User: The target is a type II toxin-antitoxin system RelE/ParE family toxin from Micrococcales.

Target sequence: MTSEHAEHPEAGAELFAAAERLEEAQPGLGHALFAAVREAISAIERYPDAWPPLTGWEREPVVRAKGTTRFPFRVIYVVNEGVPVILAYAHERQRPGYWRRRYDGILGR

Starting nanobody, numbered sequentially along the chain: QVKLEESGGGSVQAGGSLRLSCAASGHISSTYTMGWFRQVPGKEREGVARIYTGYGLAWYADSVRDRFTISQDNAKNTVYLQMNSLKLEDTAIYYCTLAPGVTSSKITPNDVWGQGTQVTVSS

A model of the two together, with the target as the first chain:
């Protein structure tokens, strides 16, 4: 029995870049970011509909966000055919909706 | 020390699939990143995909996104690269790598390298 999710490749790339920058600033911080992200992903896998919809995003399927502990990142995702699909690991200073093309790509637009 | 045993390479027609495997053995005592780099002769090697073990978080190069998937079997210290929708441009020697700590496309001095596996995609 395994929980599952999918992830847009651009999301993984930005997460690793963020973790590498944190690790350069202070050893151990990149690992800590990965731990916080894993925890958020596990929560999403367990309760995919429990986390708040993004304000101002009025399209179906609804885009939701789950905050990470300790770090100013949110896991941005959509539930597609019953499976959570991660669109972004958005730093709070990122422009809202910068991941929009990833959303469109997941839905076959 | 740490040794990497690779398998799964070969020849395939464009549009086909291959699965690479890499098993790590030896004294592995800390969290690490495993994955693949590839090299076309005469060109610089490039990162393909890597996974941070323990958390299963993965990085992919732009050129392989949506086509390749990296995964791990924690019980066997083994990572897999599923390569779908292969293109002529994917022809290369694929090297399994293990790096201590957090890394993606960067090569570090402490990286462990496998012997390499030829992947050939033909039209």
């Amino acid at each position: 029995m395994t929980s599952e999710h999918a992830e847009h490749p651009e999301a993984g790339a930005e997460l690793f870049a963020a973790a590498e920058r944190l690790e350069e600033a202070q050893p151990g911080l990149g690992h800590a970011l990965f731990a916080a992200v894993r925890e958020a992903i596990s929560a999403i896998e367990r309760y995919p509909d429990a986390w708040p919809p993004l304000t101002g995003w009025e399209r179906e399927p609804v885009v939701r966000a789950k905050g990470t502990t300790r770090f100013p990142f949110r896991v941005i995702y959509v539930v597609n055919e019953g499976v959570p699909v991660i669109l972004a690991y958005a730093h709070e200073r990122q422009r809202p909706g910068y991941w929009r093309r990833r959303y469109d790509g997941i839905l076959g637009r | 020390q740490v040794k990497l045993e690779e398998s799964g390479g070969g020849s395939v027609q464009a549009g086909g699939s291959l699965r690479l495997s890499c098993a790590a053995s030896g004294h592995i005592s800390s969290t690490y990143t495993m994955g693949w780099f590839r090299q076309v002769p005469g060109k610089e090697r490039e990162g393909v995909a890597r996974i941070y073990t323990g958390y299963g978080l993965a990085w992919y190069a732009d050129s392989v996104r949506d086509r390749f998937t990296i995964s791990q079997d924690n019980a066997k210290n083994t990572v897999y690269l599923q390569m779908n929708s292969l293109k002529l441009e994917d022809t290369a020697i694929y090297y399994c790598t293990l790096a201590p700590g957090v890394t993606s496309s960067k090569i570090t001095p402490n990286d462990v390298w496998g012997q390499g596996t030829q992947v050939t995609v033909s039209s």

All structures and effects here come from comparing computed predictions, not from measurements.

What does Y55->M do to the nanobody?

Expert: It brings a large predicted loss. In CDR2, Y55 hydrogen-bonds to target H31 and lies against H31, F34, A35 and R38. Methionine lacks the ring and hydroxyl, which may matter in this setting, but the mutant cannot be placed reliably.

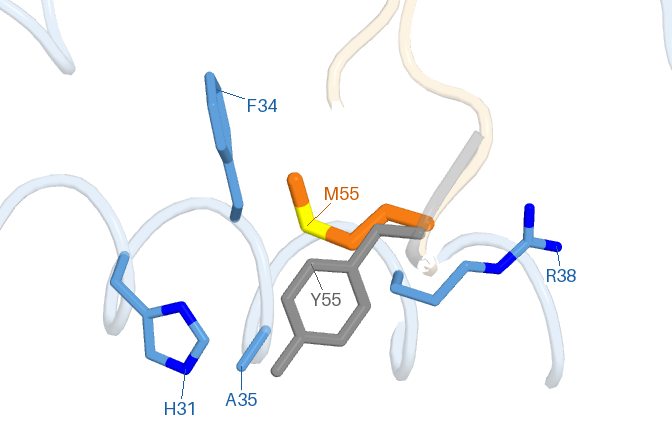
Y55->M overlaid on the template's pose near target H31, F34, A35 and R38, with the old side chain gray, the new one orange and the target blue. The close-ups each come from a single predicted structure, whose polar contacts are dashed; some don't hold up in repeat predictions, and the text doesn't count them.

User: What about T31->P/Y52->L/S104->D?

Expert: Predicted binding is greatly reduced, and the pose is uncertain. In the template, binder T31 grazes target H31, while Y52 hydrogen-bonds to H31 and touches F16 and F34. Binder S104 hydrogen-bonds to target E20, which an aspartate might repel, but the edits cannot be judged separately.

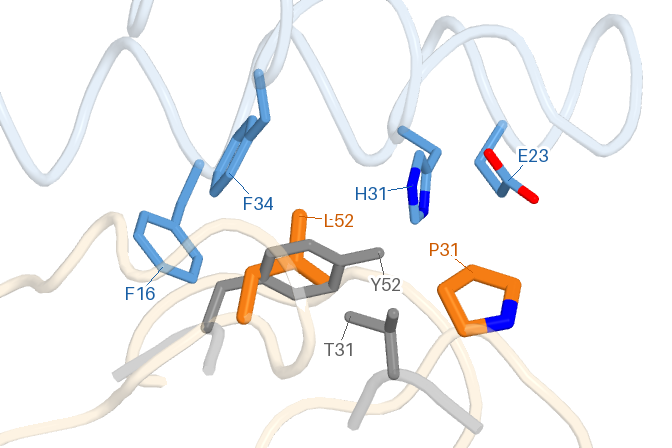
Y52->L and T31->P beside target F16, E23, H31 and F34.

User: And R50->W?

Expert: This is predicted to destabilize the complex severely. Binder R50, in CDR2, only brushes target F16, and no dependable pose emerges, so the contacts do not explain the loss.

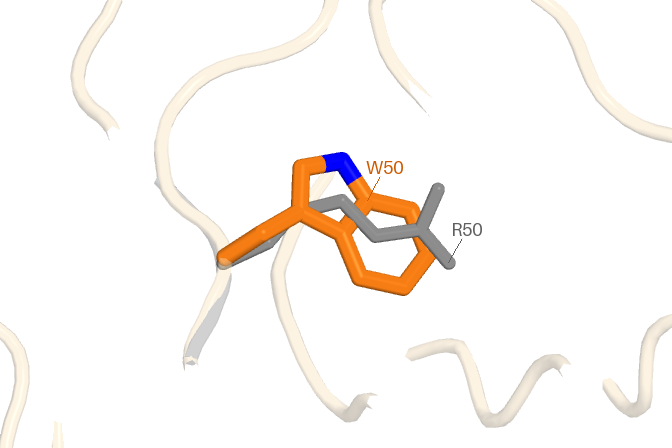
R50->W overlaid on the template's pose, with no target residue close enough to draw.

User: How does Y55->K/A58->G/S104->L fare?

Expert: The predicted loss is large, with no trustworthy placement. The mutant gives up the Y55 ring, puts a positive charge near target R38 and removes the serine hydroxyl that can bond to target E20. Glycine may also loosen CDR2. Any of these could contribute.

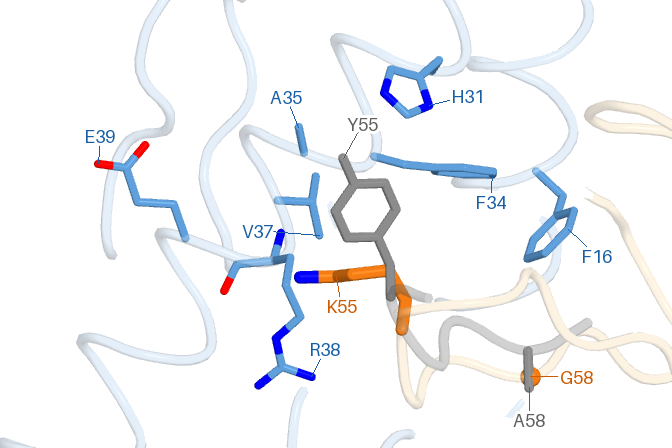
Y55->K and A58->G overlaid on the template's pose near target F16, H31, F34 and R38.

User: What if position 55 stays aromatic, with Y55->W?

Expert: Predicted binding is reduced, and the pose is unresolved. Tryptophan is bulkier and lacks the hydroxyl, so it may fit poorly where tyrosine meets target H31, F34, A35 and R38. Aromatic character alone seems insufficient.

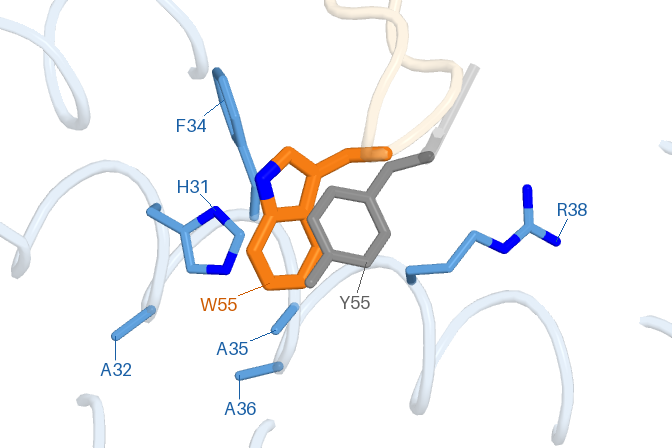
Y55->W overlaid on the template's pose near target H31, F34, A35 and R38.

User: What happens with A58->T?

Expert: There is a large predicted gain, and this mutant becomes the template. Both alanine and threonine only skim target E7, G12 and F16, so the contacts offer no explanation. The branched side chain might influence the shape of CDR2.

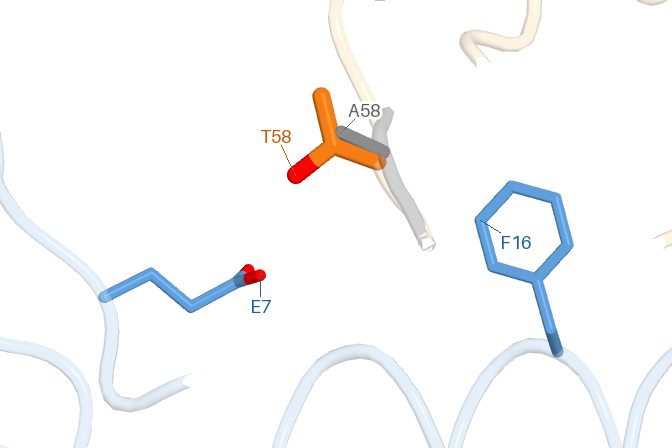
A58->T beside target E7 and F16.

User: What does Y55->M/L57->F/T58->A do?

Expert: Predicted binding is improved, making this the template, with alanine back at 58. Binder L57 touches target L15, F16 and F34; F57 leaves F16 but extends to V37, R38 and I41, plausibly filling a largely hydrophobic patch between helices. Binder M55 keeps tyrosine's contacts with target H31, F34 and A35 and its backbone-mediated hydrogen bond with R38. In CDR3, V102 gains target F16 and E23.

This mutant differs from the lone Y55->M mutant only by L57->F, so phenylalanine appears to make the methionine workable.

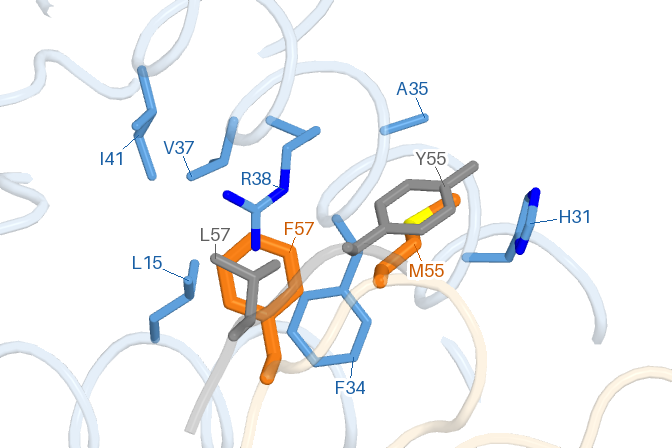
L57->F and Y55->M among target L15, H31, F34, A35, V37, R38 and I41.

User: And K106->H?

Expert: Predicted binding falls sharply, leaving no reliable pose. In CDR3, K106 forms a salt bridge with target E24. Histidine is shorter and mostly neutral, so it probably cannot maintain that pairing.

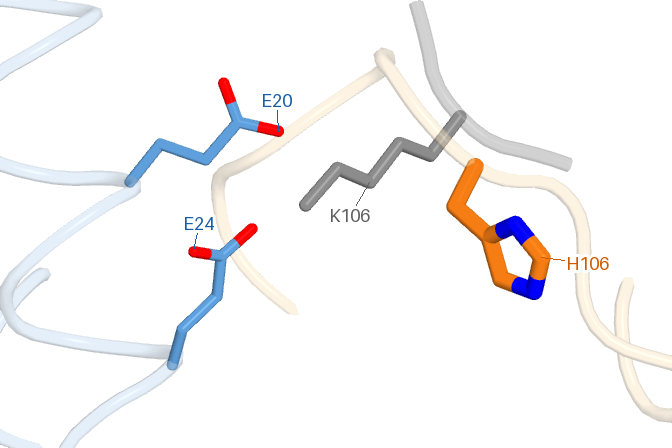
K106->H overlaid on the template's pose near target E20 and E24.

User: What is the effect of Y52->E?

Expert: It is predicted to stabilize the complex, and the edit joins the template. Glutamate keeps the hydrogen bond to target H31 and the contact with F34, though it no longer lies against H31. Binder T31 now rests on that histidine, M55 meets target R38, and T103 hydrogen-bonds to target E20. A slimmer hydrogen-bond acceptor may let the loops settle closer.

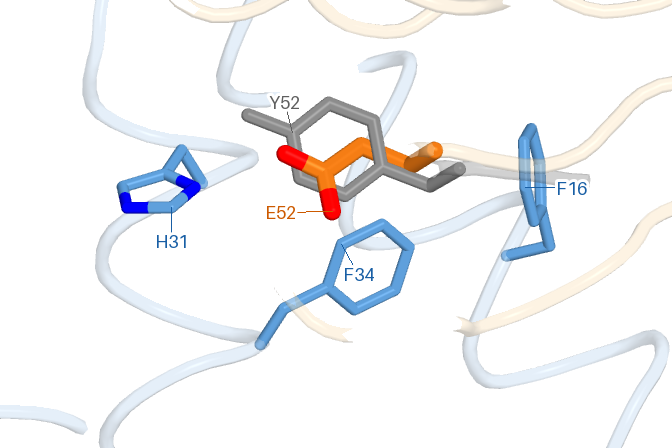
Y52->E beside target F16, H31 and F34.

User: How about V102->H?

Expert: The result is a large predicted loss. Binder V102 nestles among target F16, A19, E20, E23, G30 and F34. Histidine keeps only G30 and F34 of these, turning to H31 and hydrogen-bonding to its backbone. Binder E52 and T103 lose their hydrogen bonds to target H31 and E20. The hollow seems to suit a compact nonpolar side chain.

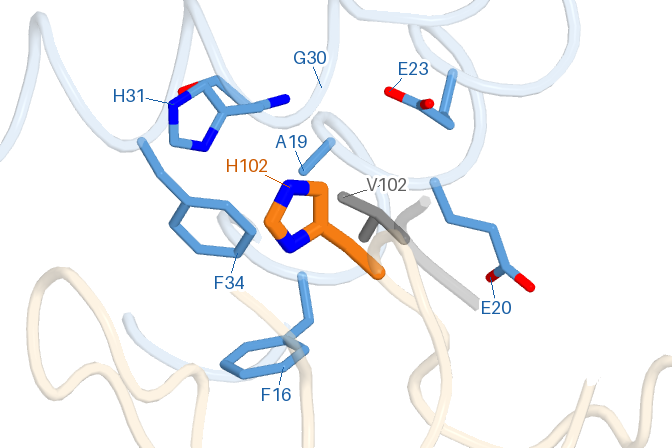
V102->H among target F16, A19, E20, E23, G30, H31 and F34.

User: What does S104->P do?

Expert: It is predicted to destabilize the complex greatly. Binder S104 touches target F16 and hydrogen-bonds to E20 through both side chain and backbone. Proline has neither a hydroxyl nor a backbone NH, and merely grazes E20 and E24. Binder T103 also lets go of E20, suggesting that this stretch of CDR3 anchors as a unit.

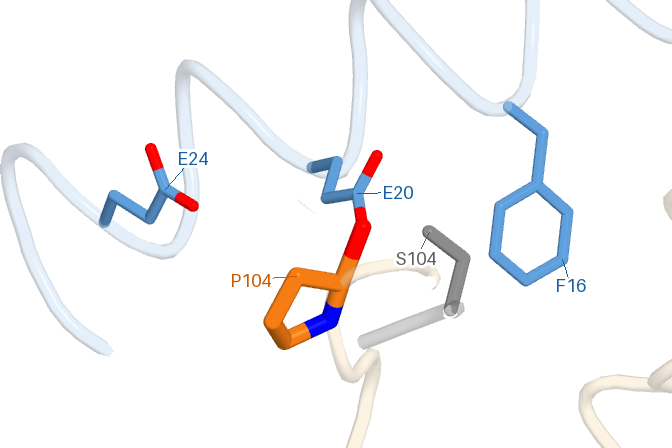
S104->P beside target F16, E20 and E24.

User: And F57->I?

Expert: Predicted binding is much reduced. Isoleucine still touches target L15 and F34 but loses V37, R38 and I41. Being hydrophobic is apparently not enough without the ring's reach.

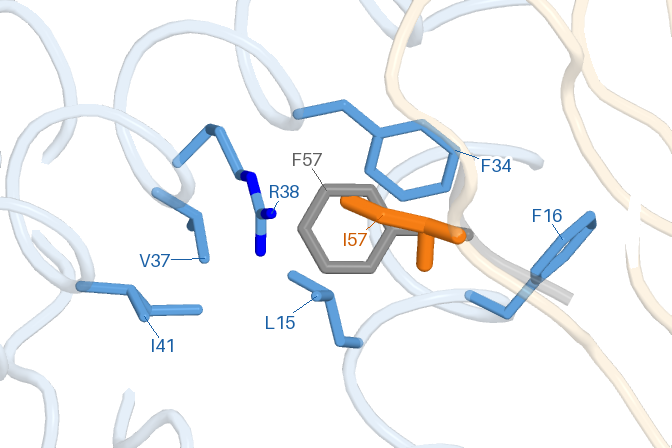
F57->I among target L15, F16, F34, V37, R38 and I41.

User: What comes of G56->N/F57->D/V102->S?

Expert: A large predicted loss follows, with no credible pose. Binder G56 only brushes target R38, whereas F57 and V102 fill largely nonpolar sites around target F34. Polar replacements could weaken both sites, though no edit can be singled out.

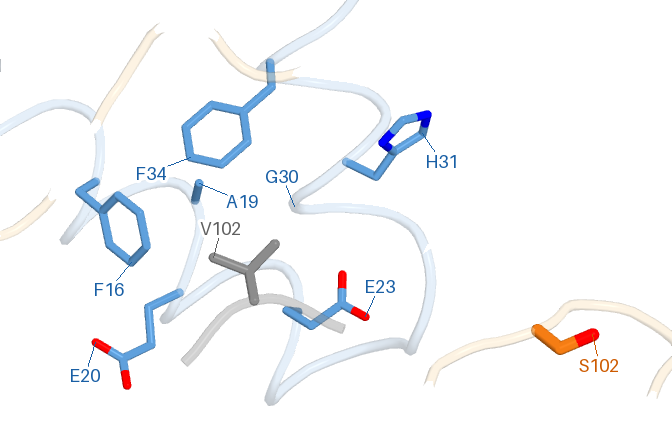
V102->S overlaid on the template's pose near target F16, A19, E20, G30 and F34.

User: What about T31->D/V102->S/S104->F?

Expert: Predicted binding drops steeply. Binder D31 touches target H31 as threonine does. Binder S102 bonds to the H31 backbone but loses F16, A19, E20 and E23. Binder F104 lies against target F16, E20 and F34, keeping only the backbone bond to E20, and S105 bonds to E20 while T103 releases it. The new contacts seem not to compensate, but each edit's share is unknown.

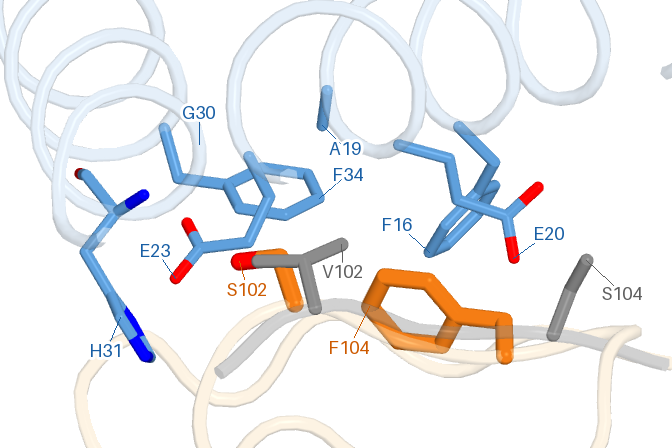
V102->S and S104->F among target F16, A19, E20, E23, G30, H31 and F34.

User: How does F57->W compare?

Expert: The complex is predicted to be far less stable. Tryptophan keeps target L15, F34 and V37 and hydrogen-bonds to E7 and Y89, but loses R38 and I41. Binder E52 gains a salt bridge with target R38, while binder T31, E52 and M55 all lose their hold on target H31. The larger ring seems to push the nanobody out of position.

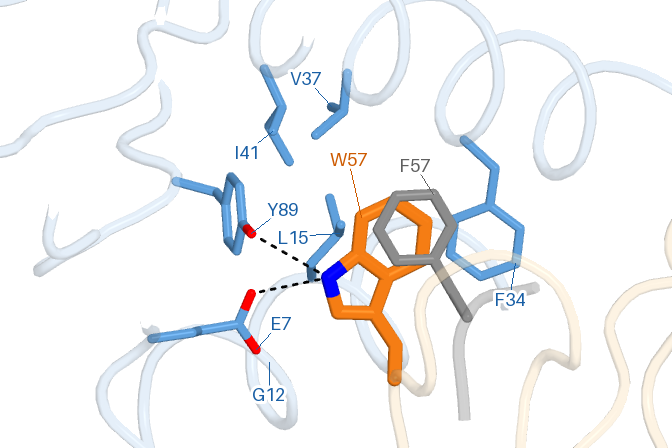
F57->W among target E7, G12, L15, F34, V37, I41 and Y89.

User: And E52->N/M55->S/F57->M?

Expert: The predicted loss is large, and the placement is doubtful. The mutant alters the hydrogen-bond partner of target H31, shortens the side chain covering F34, A35 and R38, and removes the ring reaching V37 and I41. Their individual effects cannot be separated.

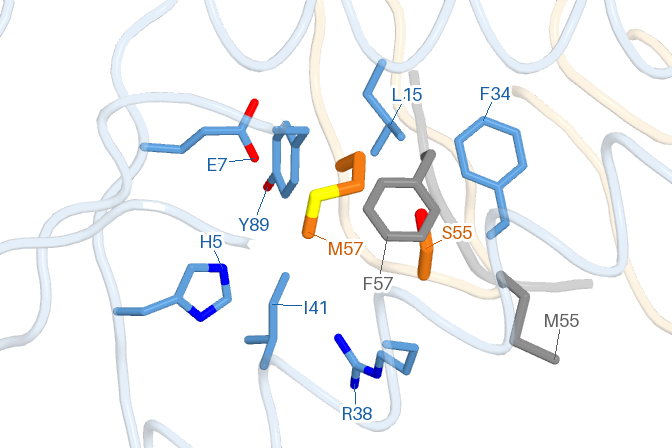
F57->M and M55->S near target L15, F34, R38 and I41.

User: What does S104->V do?

Expert: It greatly reduces predicted binding. Valine keeps the contact with target F16 but forms neither of serine's hydrogen bonds to E20, and binder V102 and T103 lose E20 too. As with proline, the missing hydroxyl is a likely cause.

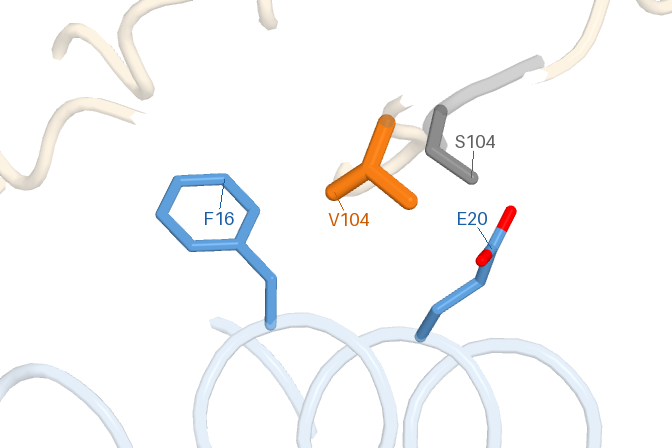
S104->V beside target F16 and E20.

User: Which design is best overall?

Expert: The template carrying Y52->E/Y55->M/L57->F, which has a confidently modelled interface and a large predicted gain over the start.

Its sequence: QVKLEESGGGSVQAGGSLRLSCAASGHISSTYTMGWFRQVPGKEREGVARIETGMGFAWYADSVRDRFTISQDNAKNTVYLQMNSLKLEDTAIYYCTLAPGVTSSKITPNDVWGQGTQVTVSS

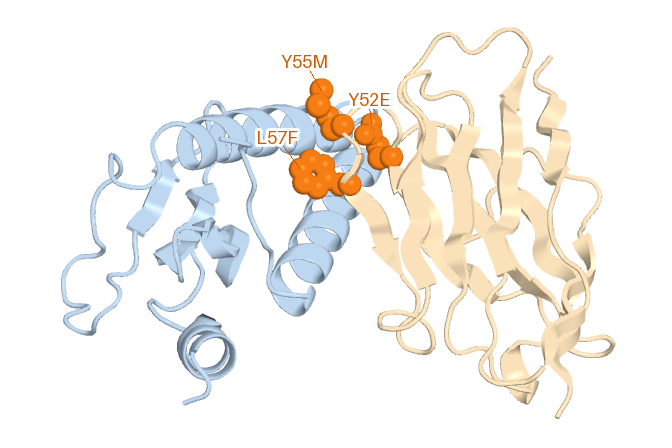
The whole final complex, with the target pale blue, the binder pale orange and the side chains that differ from the start as orange spheres.

User: What does this target want from a binder?

Expert: The predictions favor close packing around target F16 and F34, flanked by hydrogen bonds to H31 and E20.

In CDR2, they favor phenylalanine at 57, reaching target L15, F34, V37, R38 and I41; isoleucine seems too short and tryptophan too large. Methionine at 55 covers target H31, F34, A35 and R38, but is supported only alongside F57. Position 52 suits a hydrogen-bond partner for target H31, with glutamate preferred to tyrosine. Binder W59 rests on target F16, though it is never varied. Threonine at 58 helps the starting design but is untested in the final one.

In CDR3, they favor compact, nonpolar valine at 102, and serine at 104, which grips target E20 together with T103. Lysine at 106 is preferred to histidine, although its salt bridge with target E24 is not among the final design's contacts.

The predictions argue against tryptophan at 50, 55 or 57, polar side chains at 102 and losing the hydroxyl at 104. New hydrogen bonds do not appear to pay when they cost the existing fit.